Engineer: This site mixes greasy side chains with charges of both signs, so a binder has to cover the former while giving the latter suitable partners. The target is an HxlR family transcriptional regulator from Limosilactobacillus.

Target sequence: MDFGNGSGKMTEGKTESGLAYTLNIMANQWQPTMIYWLGFRPLKKKELLMLLPKLSNDQLSAELHTLQNLRIVNPVKNDEDQYSLTDDGDQLRQLIVSSSLWGLQQQDDNEDLISANVVEPENTASLRDLVKYNDTVEKYLG

Starting minibinder, 72 residues: MKNKSQARLVFLYFLVNQLKEGDHTEEELDAAEKLINIIASQPDTDLSEEQKKRKENLVKRGKKLIEEGRKQ

Predicted starting complex, target first:
């Protein structure tokens, strides 16, 4: 099979693996946390800004555009300010949650061996921020 | 069918880790307690038996940390 022998211009290198493709998304500063929260229910951009308070409006729009191009999220029909996960996005969300739980369990069990390289769910609001938005977060968790 | 139980367990870990760090105001402790109680009241639909035990332990640890923070 003639990979990379195209029309004289190097095709963009194939992704080394499906794992590498997934890890590139999961290493993003914002996208895994956005996908995590969208798993509870469809969310408006305003709600995502509340849940990720360090994220600017312009950066949120850029990340949503990227995730939409990757077919991970879509605007909700008849409400383009609201977004939901696609079926593929929900599968990725389940991987993000499972990976996070495995890592959190390891850190908890081996606190003396592992410095905290905790996955992006920690870009979620701090306790100080949660005081301000408690009723909103309660709705999403309940 | 989205599995929310594991996602709530992730957030419970996050809360306990936040409670371990630094001193907290009474308002922060009250907010954390409300969220822990909400998570504790949710069904364990897709949690394994091991995950159920971890949830129970995290709830107890979180409440202990809150009690300790209030004794200032």
């Amino acid at each position: 099979m003639d990979f990379g022998n195209g029309s004289g211009k190097m095709t963009e290198g194939k992704t080394e693996s499906g794992l590498a493709y997934t890890l590139n998304i999961m290493a993003n500063q914002w996208q895994p946390t956005m996908i995590y929260w969208l798993g509870f229910r469809p969310l408006k951009k305003k709600e995502l800004l509340m849940l990720l308070p360090k994220l600017s409006n312009d950066q949120l729009s850029a990340e949503l555009h990227t995730l939409q191009n990757l077919r991970i999220v879509n605007p909700v029909k008849n409400d383009e300010d609201q977004y939901s996960l696609t079926d593929d996005g929900d599968q990725l969300r389940q991987l993000i949650v499972s990976s996070s739980l495995w890592g959190l369990q390891q850190q908890d069990d081996n606190e003396d061996l592992i410095s905290a390289n905790v996955v992006e769910p920690e870009n979620t609001a701090s306790l100080r921020d949660l005081v301000k938005y408690n009723d909103t977060v309660e709705k999403y968790l309940g | 069918m989205k599995n929310k139980s594991q996602a709530r367990l992730v957030f419970l870990y996050f809360l306990v880790n936040q409670l371990k760090e630094g001193d907290h105001t009474e308002e922060e402790l009250d907010a954390a307690e409300k969220l822990i109680n909400i998570i504790a009241s949710q069904p364990d639909t897709d949690l394994s038996e091991e995950q159920k035990k971890r949830k129970e332990n995290l709830v107890k640890r979180g409440k202990k940390l809150i009690e300790e923070g209030r004794k200032q």

Analyst: All the structures and binding outcomes here are computed, and none is measured. Mutations are always in the binder, and the residues they touch belong to the target. Each trial starts from the running best and is compared with it.

Engineer: Trial 1 combines Y13I and Q42S. In the first helix, Y13 lies against the target's L101, L104 and D108, while loop residue Q42 touches G142. What happens?

Analyst: The pair ranks far worse, and the starting design stays. The binder cannot be placed reliably, so there are no new contacts to interpret. Isoleucine may be a poor substitute for a broad ring, but either mutation could be responsible.

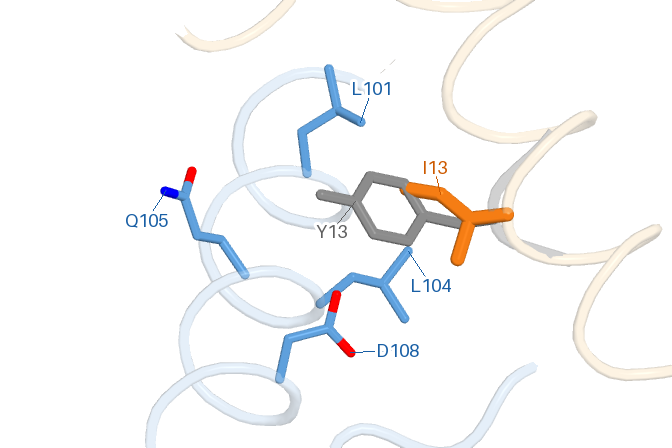
Y13I beside target L101, L104, Q105 and D108, with the old side chain gray, the new one orange and target residues blue. Dashes in these pictures mark polar contacts in a single prediction; some don't hold up in repeat predictions, and the text doesn't count them.

Engineer: Trial 2 makes F14L and H24F. F14 only grazes the target's E122, T124, A125 and L130, and loop residue H24 rests on L127.

Analyst: This scores above the start and becomes the running best. L14 meets the target's P121, and F24 covers both L127 and R128. Nearby, binder L15, Q18 and D23 gain contacts, although E28 leaves L127. A more hydrophobic ring plausibly suits that leucine, but neither mutation is isolated.

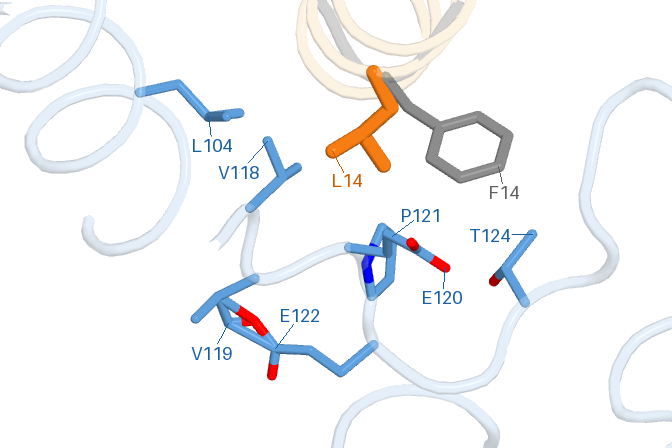
F14L with target L104, V118 through E122, and T124.

Engineer: Trial 3 brings N3Y, K4F, V10F and I38L. N3 hydrogen-bonds to the target's R93 and touches Q94, and K4 lies on F40, bonding to its backbone. V10 contacts Y36, S100, L101 and L104, and I38 contacts E138 and L141.

Analyst: The set is expected to reduce affinity. The new side chains keep their packing partners, but the hydrogen bonds from positions 3 and 4 disappear, and binder A7 stops packing against Y36. The added rings may nudge the helix out of place.

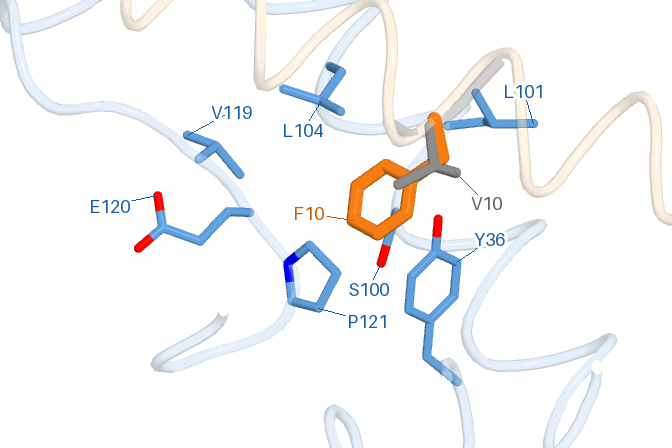
V10F among target Y36, S100, L101 and L104.

Engineer: Trial 4 has N3I, K4S, F11L and R54K. N3 and K4 start with those same contacts. F11 sits against the target's W37, L130 and L141, while R54, in the third helix, hydrogen-bonds to Q105 and pairs with D109.

Analyst: It ranks worse. I3 and S4 find no lasting partners, and L11 no longer reaches L130. K54 forms salt bridges with D108 and D109 but leaves Q105. Lost packing probably outweighs the extra charge pair.

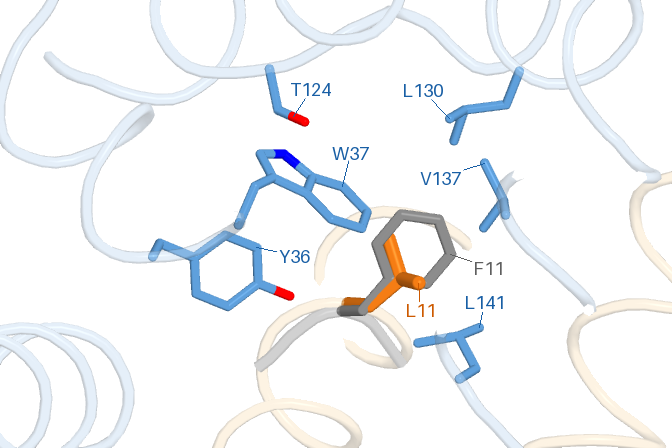
F11L near target Y36, W37, L130, V137 and L141.

Engineer: What about L15F with K34G in trial 5? L15 touches the target's L127, and K34, in the second helix, forms a salt bridge with E138.

Analyst: Together they are predicted to destabilize the complex. F15 still meets L127, but G34 hardly reaches E138. Glycine removes the charge and generally weakens helices, so it is a plausible cause, though the larger ring could also contribute.

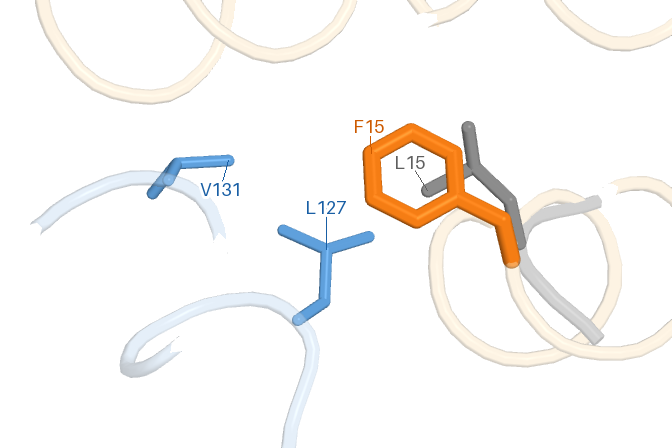
L15F beside target L127 and V131.

Engineer: Trial 6 is V10Y alone, at the valine surrounded by the target's Y36, S100, L101 and L104.

Analyst: It scores below the running best. Tyrosine has the same neighbors, so the contacts do not explain the result. The phenylalanine variant in trial 3 also ranks worse, which fits a space better suited to a compact side chain.

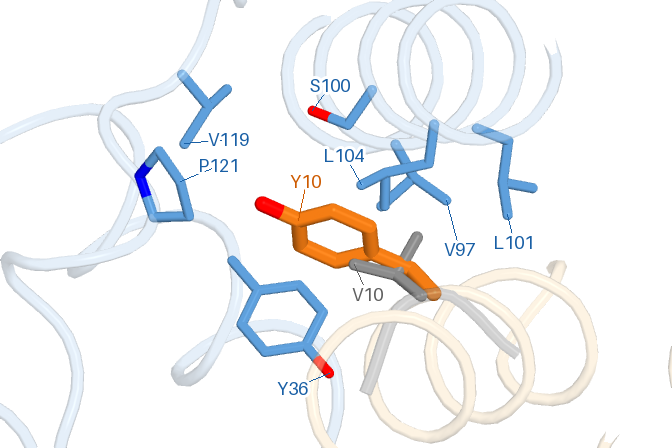
V10Y among target Y36, V97, S100, L101 and L104.

Engineer: Trial 7 makes K4N. This loop lysine leans on the target's F40 and hydrogen-bonds to its backbone.

Analyst: The mutation is expected to enhance affinity and is carried forward. N4 keeps touching F40 but hydrogen-bonds to R93 instead, and binder Q6 gains a bond to Q94. A neutral amide can accept a hydrogen bond from arginine, which probably suits this spot better than another positive charge.

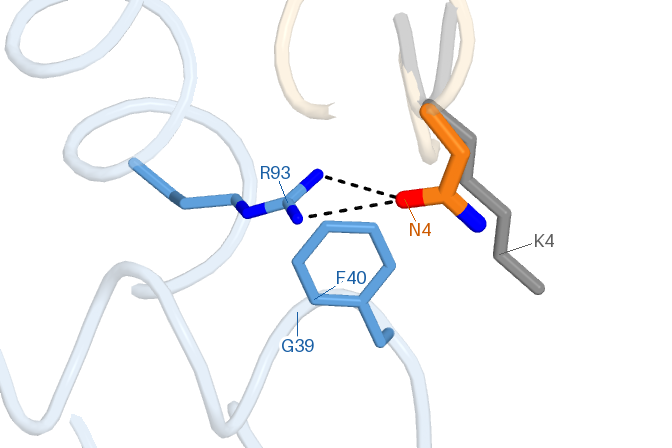
K4N with target G39, F40 and R93.

Engineer: Trial 8 pairs Q6K with E21K. Q6 has that bond to the target's Q94 and touches L101, while E21 has no consistent partner.

Analyst: The ranking is essentially unchanged, so neither is kept. K6 retains L101 without the hydrogen bond, and K21 stays off the target. The Q94 bond seems to contribute little.

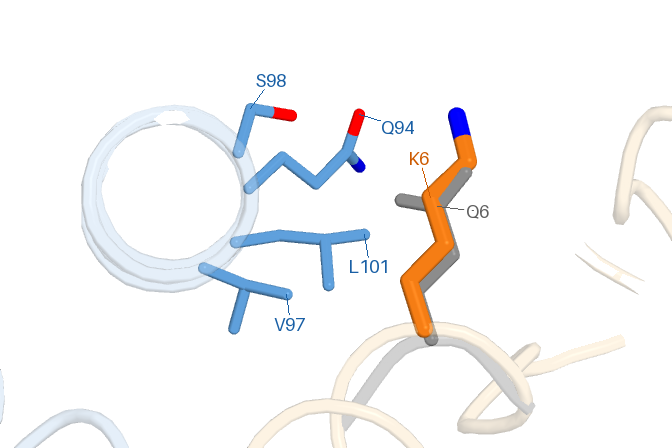
Q6K near target Q94, V97, S98 and L101.

Engineer: And Q6R in trial 9, starting from the same contacts with Q94 and L101?

Analyst: It scores about level with the running best, and glutamine stays. R6 lies along the target's V97 and L101 and hydrogen-bonds to S98. Glutamine, lysine and arginine all reach L101, which suggests that several long polar side chains can serve here.

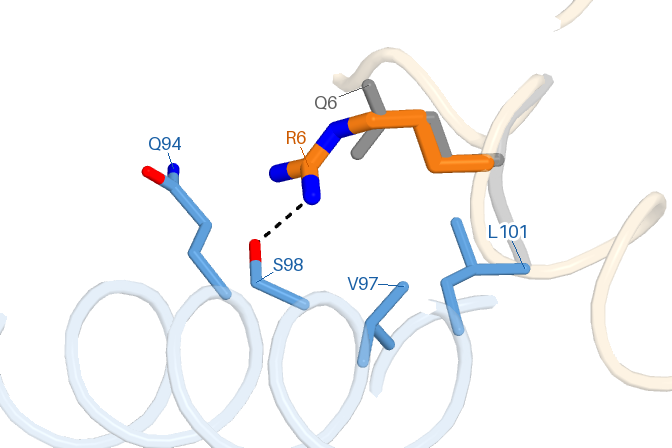
Q6R near target Q94, V97, S98 and L101.

Engineer: Trial 10 is F24L, at the ring covering the target's L127 and R128.

Analyst: Predicted affinity hardly moves, and F24 remains. Leucine only brushes those residues, so close packing by the ring appears dispensable. That also cautions against crediting it with the gain in trial 2.

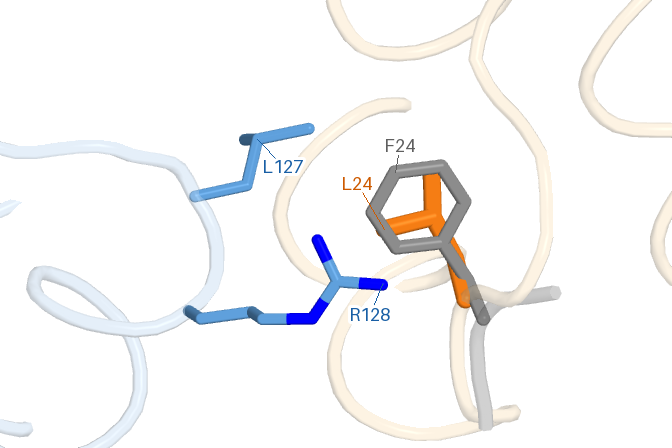
F24L beside target L127 and R128.

Engineer: Trial 11 makes R54M. The arginine lies against the target's Q105 and forms a salt bridge with D109.

Analyst: This is predicted to destabilize the complex. Methionine preserves the Q105 contact but cannot pair with a carboxylate. Because the mutation comes alone, it points fairly directly to the value of the positive charge.

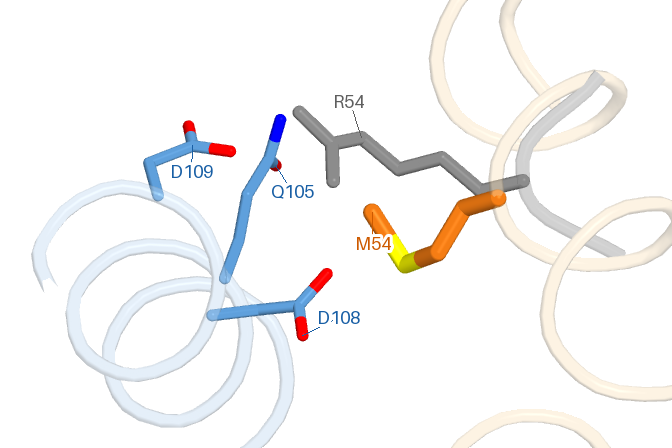
R54M with target Q105, D108 and D109.

Engineer: Trial 12 combines L14F, N17G, Q18E and K34R. L14 touches the target's P121, and N17 skims L104. Q18 contacts S126 and L127, bonding to the latter's backbone, and K34 now only grazes E138.

Analyst: The combination ranks better, and all four enter the running best. The restored F14 now lies against the target's S115, A116, N117, S126 and L130. E18 keeps the backbone bond and adds one to S115, R34 forms a salt bridge with E138, and binder Y13 gains L113. G17 makes only faint contact with L113 through S115, but its small size may let that target loop approach. The credit cannot be divided among them.

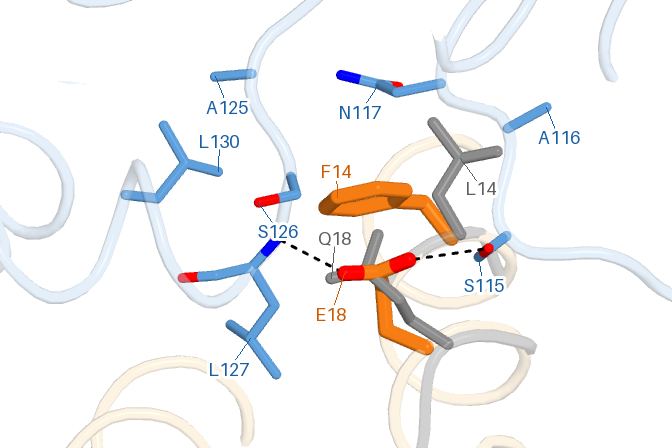
L14F and Q18E with target S115 through N117, A125 through L127, and L130.

Engineer: Trial 13 has M1Y, R8W, F24E and I39Y. M1 has no regular partner, R8 hydrogen-bonds to the backbone of the target's L141, F24 covers L127 and R128, and I39 just reaches L141.

Analyst: It scores far below the running best. W8 meets F40, Y140 and L141 but loses the hydrogen bond, and binder F11 comes away from L141. E24 scarcely touches L127, and neither tyrosine finds a steady partner. Tryptophan may displace F11, and glutamate may suit the leucine poorly, but these effects are not separated.

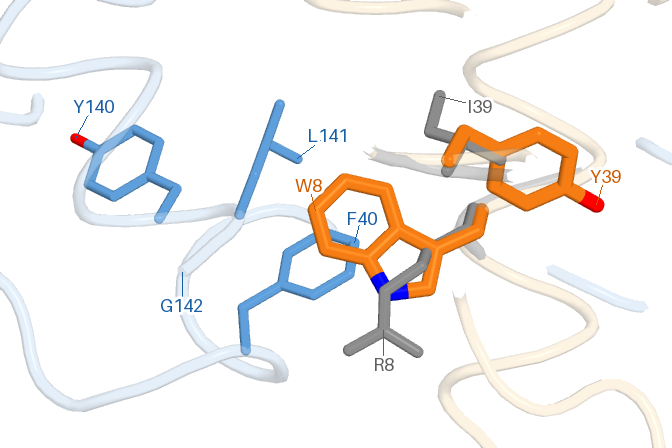
R8W and I39Y near target F40, Y140, L141 and G142.

Engineer: Trial 14 puts E28R and L35K in the second helix. E28 pairs with the target's R128 and touches V131, while L35 rests on V137 and E138.

Analyst: They are expected to reduce affinity. K35 keeps its neighbors, adds L141 and forms a salt bridge with E138, but R28 loses steady contact. Repulsion from the target's R128 is a likely cost, and lysine's charge beside hydrophobic residues may be another.

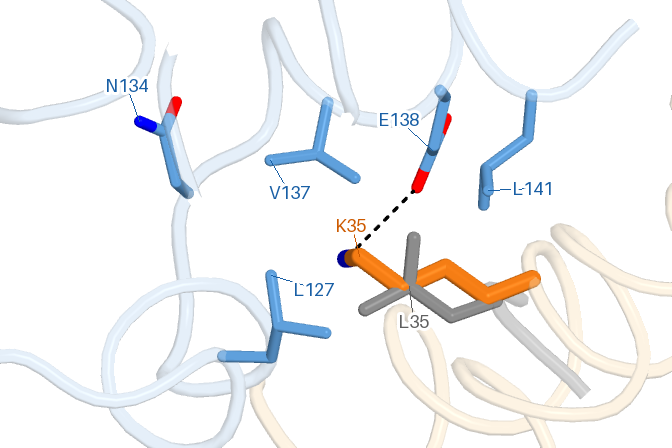
L35K with target L127, N134, V137, E138 and L141.

Engineer: How do A7D and I38V fare in trial 15? A7 nestles among the target's Y36, F40 and V97, with its backbone bonded to Y36. I38 touches E138 and L141.

Analyst: The design ranks worse. V38 keeps both partners. D7 retains the backbone bond and gains a salt bridge with R93, but its packing against Y36 goes, and binder N4 loses F40 and R93. Aspartate may compete with N4 while bringing charge into a greasy spot.

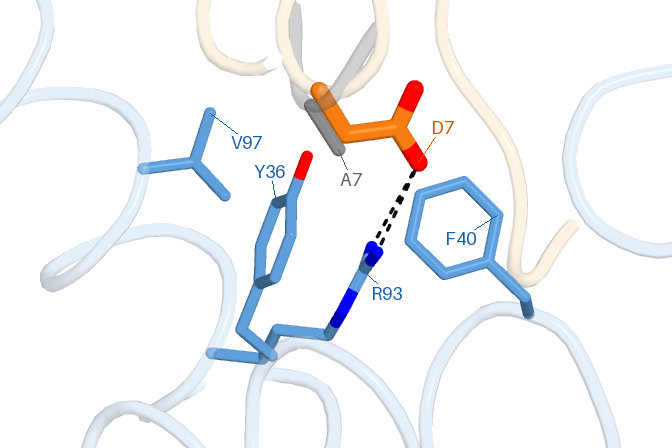
A7D among target Y36, F40, R93 and V97.

Engineer: Trial 16 makes M1V, F11Y, F14V and I38V. M1 is unengaged, and F11 contacts the target's W37, L130 and L141. F14 spans S115 through N117, S126 and L130, and I38 meets E138 and L141.

Analyst: This set is predicted to destabilize the complex. Y11 exchanges L130 for V137, V14 and V38 make only glancing contacts, and V1 remains free. Binder E18 also loses S115. The shorter side chains probably leave surface uncovered, though the new hydroxyl could also carry a cost.

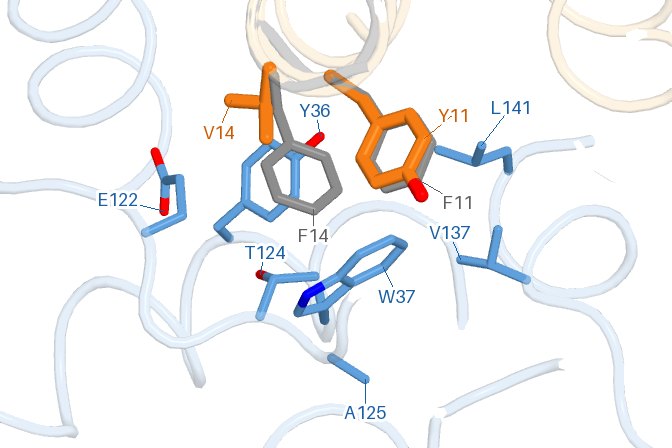
F11Y and F14V near target W37, E122, T124, V137 and L141.

Engineer: Trial 17 is N4W. The asparagine touches the target's F40 and hydrogen-bonds to R93.

Analyst: Tryptophan scores below it. W4 stays on F40 and bonds to the backbone of G39, while binder N3 takes over R93 and Q6 loses Q94. Asparagine's advantage may lie in reaching both F40 and R93, which none of the other residues tried here does.

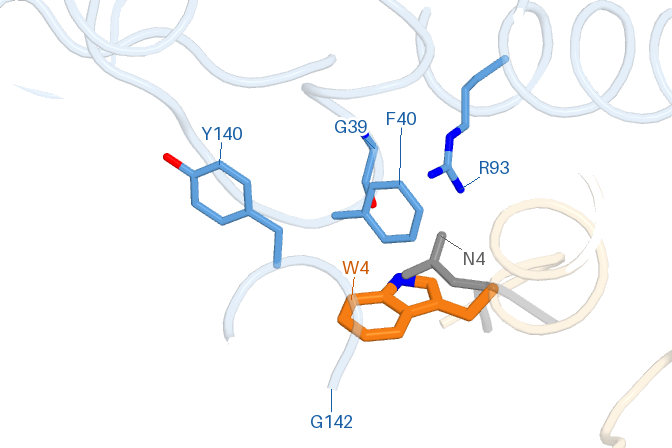
N4W with target G39, F40, R93, Y140 and G142.

Engineer: Trial 18 makes Y13E, where the ring lies across the target's L101, L104, D108 and L113.

Analyst: It is expected to reduce affinity sharply. E13 retains only L104, and binder V10 and F14 each lose some packing. Glutamate likely uncovers the leucines and repels D108. Loss of this ring could also account for trial 1.

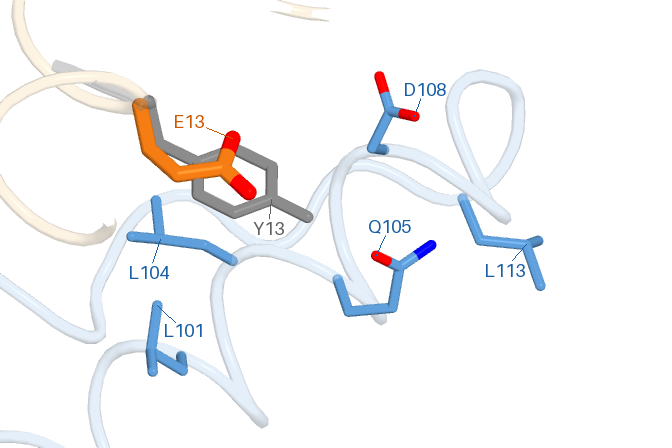
Y13E beside target L101, L104, Q105, D108 and L113.

Engineer: Which design is best overall?

Analyst: The one from trial 12, which ranks far better than the start and has a confidently predicted interface. It carries K4N, N17G, Q18E, H24F and K34R, with position 14 back at phenylalanine.

Final sequence: MKNNSQARLVFLYFLVGELKEGDFTEEELDAAERLINIIASQPDTDLSEEQKKRKENLVKRGKKLIEEGRKQ

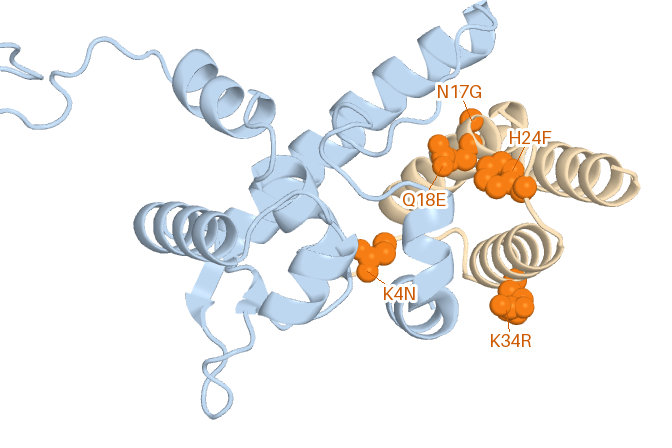
The whole final complex, with the target pale blue, the binder pale orange and side chains that differ from the start as orange spheres.

Engineer: So what does this target want from a binder?

Analyst: The predictions favor a first helix with a hydrophobic face of carefully matched sizes. Small A7 and V10 fit beside the target's Y36, F11 meets W37, L130 and L141, Y13 covers L101, L104 and L113, and F14 lies against the loop around A116. Single mutations support the choices at 10 and 13, while the others rest on combined changes. In the second helix, L35 and I38 extend the hydrophobic face.

Around that core, the predictions favor complementary polar groups: binder N4 with the target's R93, E18 with S115, E28 with R128, R34 with E138 and R54 with D109. The evidence is clearest for N4 and R54. Position 6 accepts several long polar residues, and position 24 takes phenylalanine or leucine.

They disfavor large rings at 4 and 10, an acid at 13 and loss of the charge at 54. With less certainty, they also argue against aspartate at 7, tryptophan at 8 and charge reversal at 28. A new salt bridge is not enough to improve the ranking in the trials where existing contacts are lost along with it.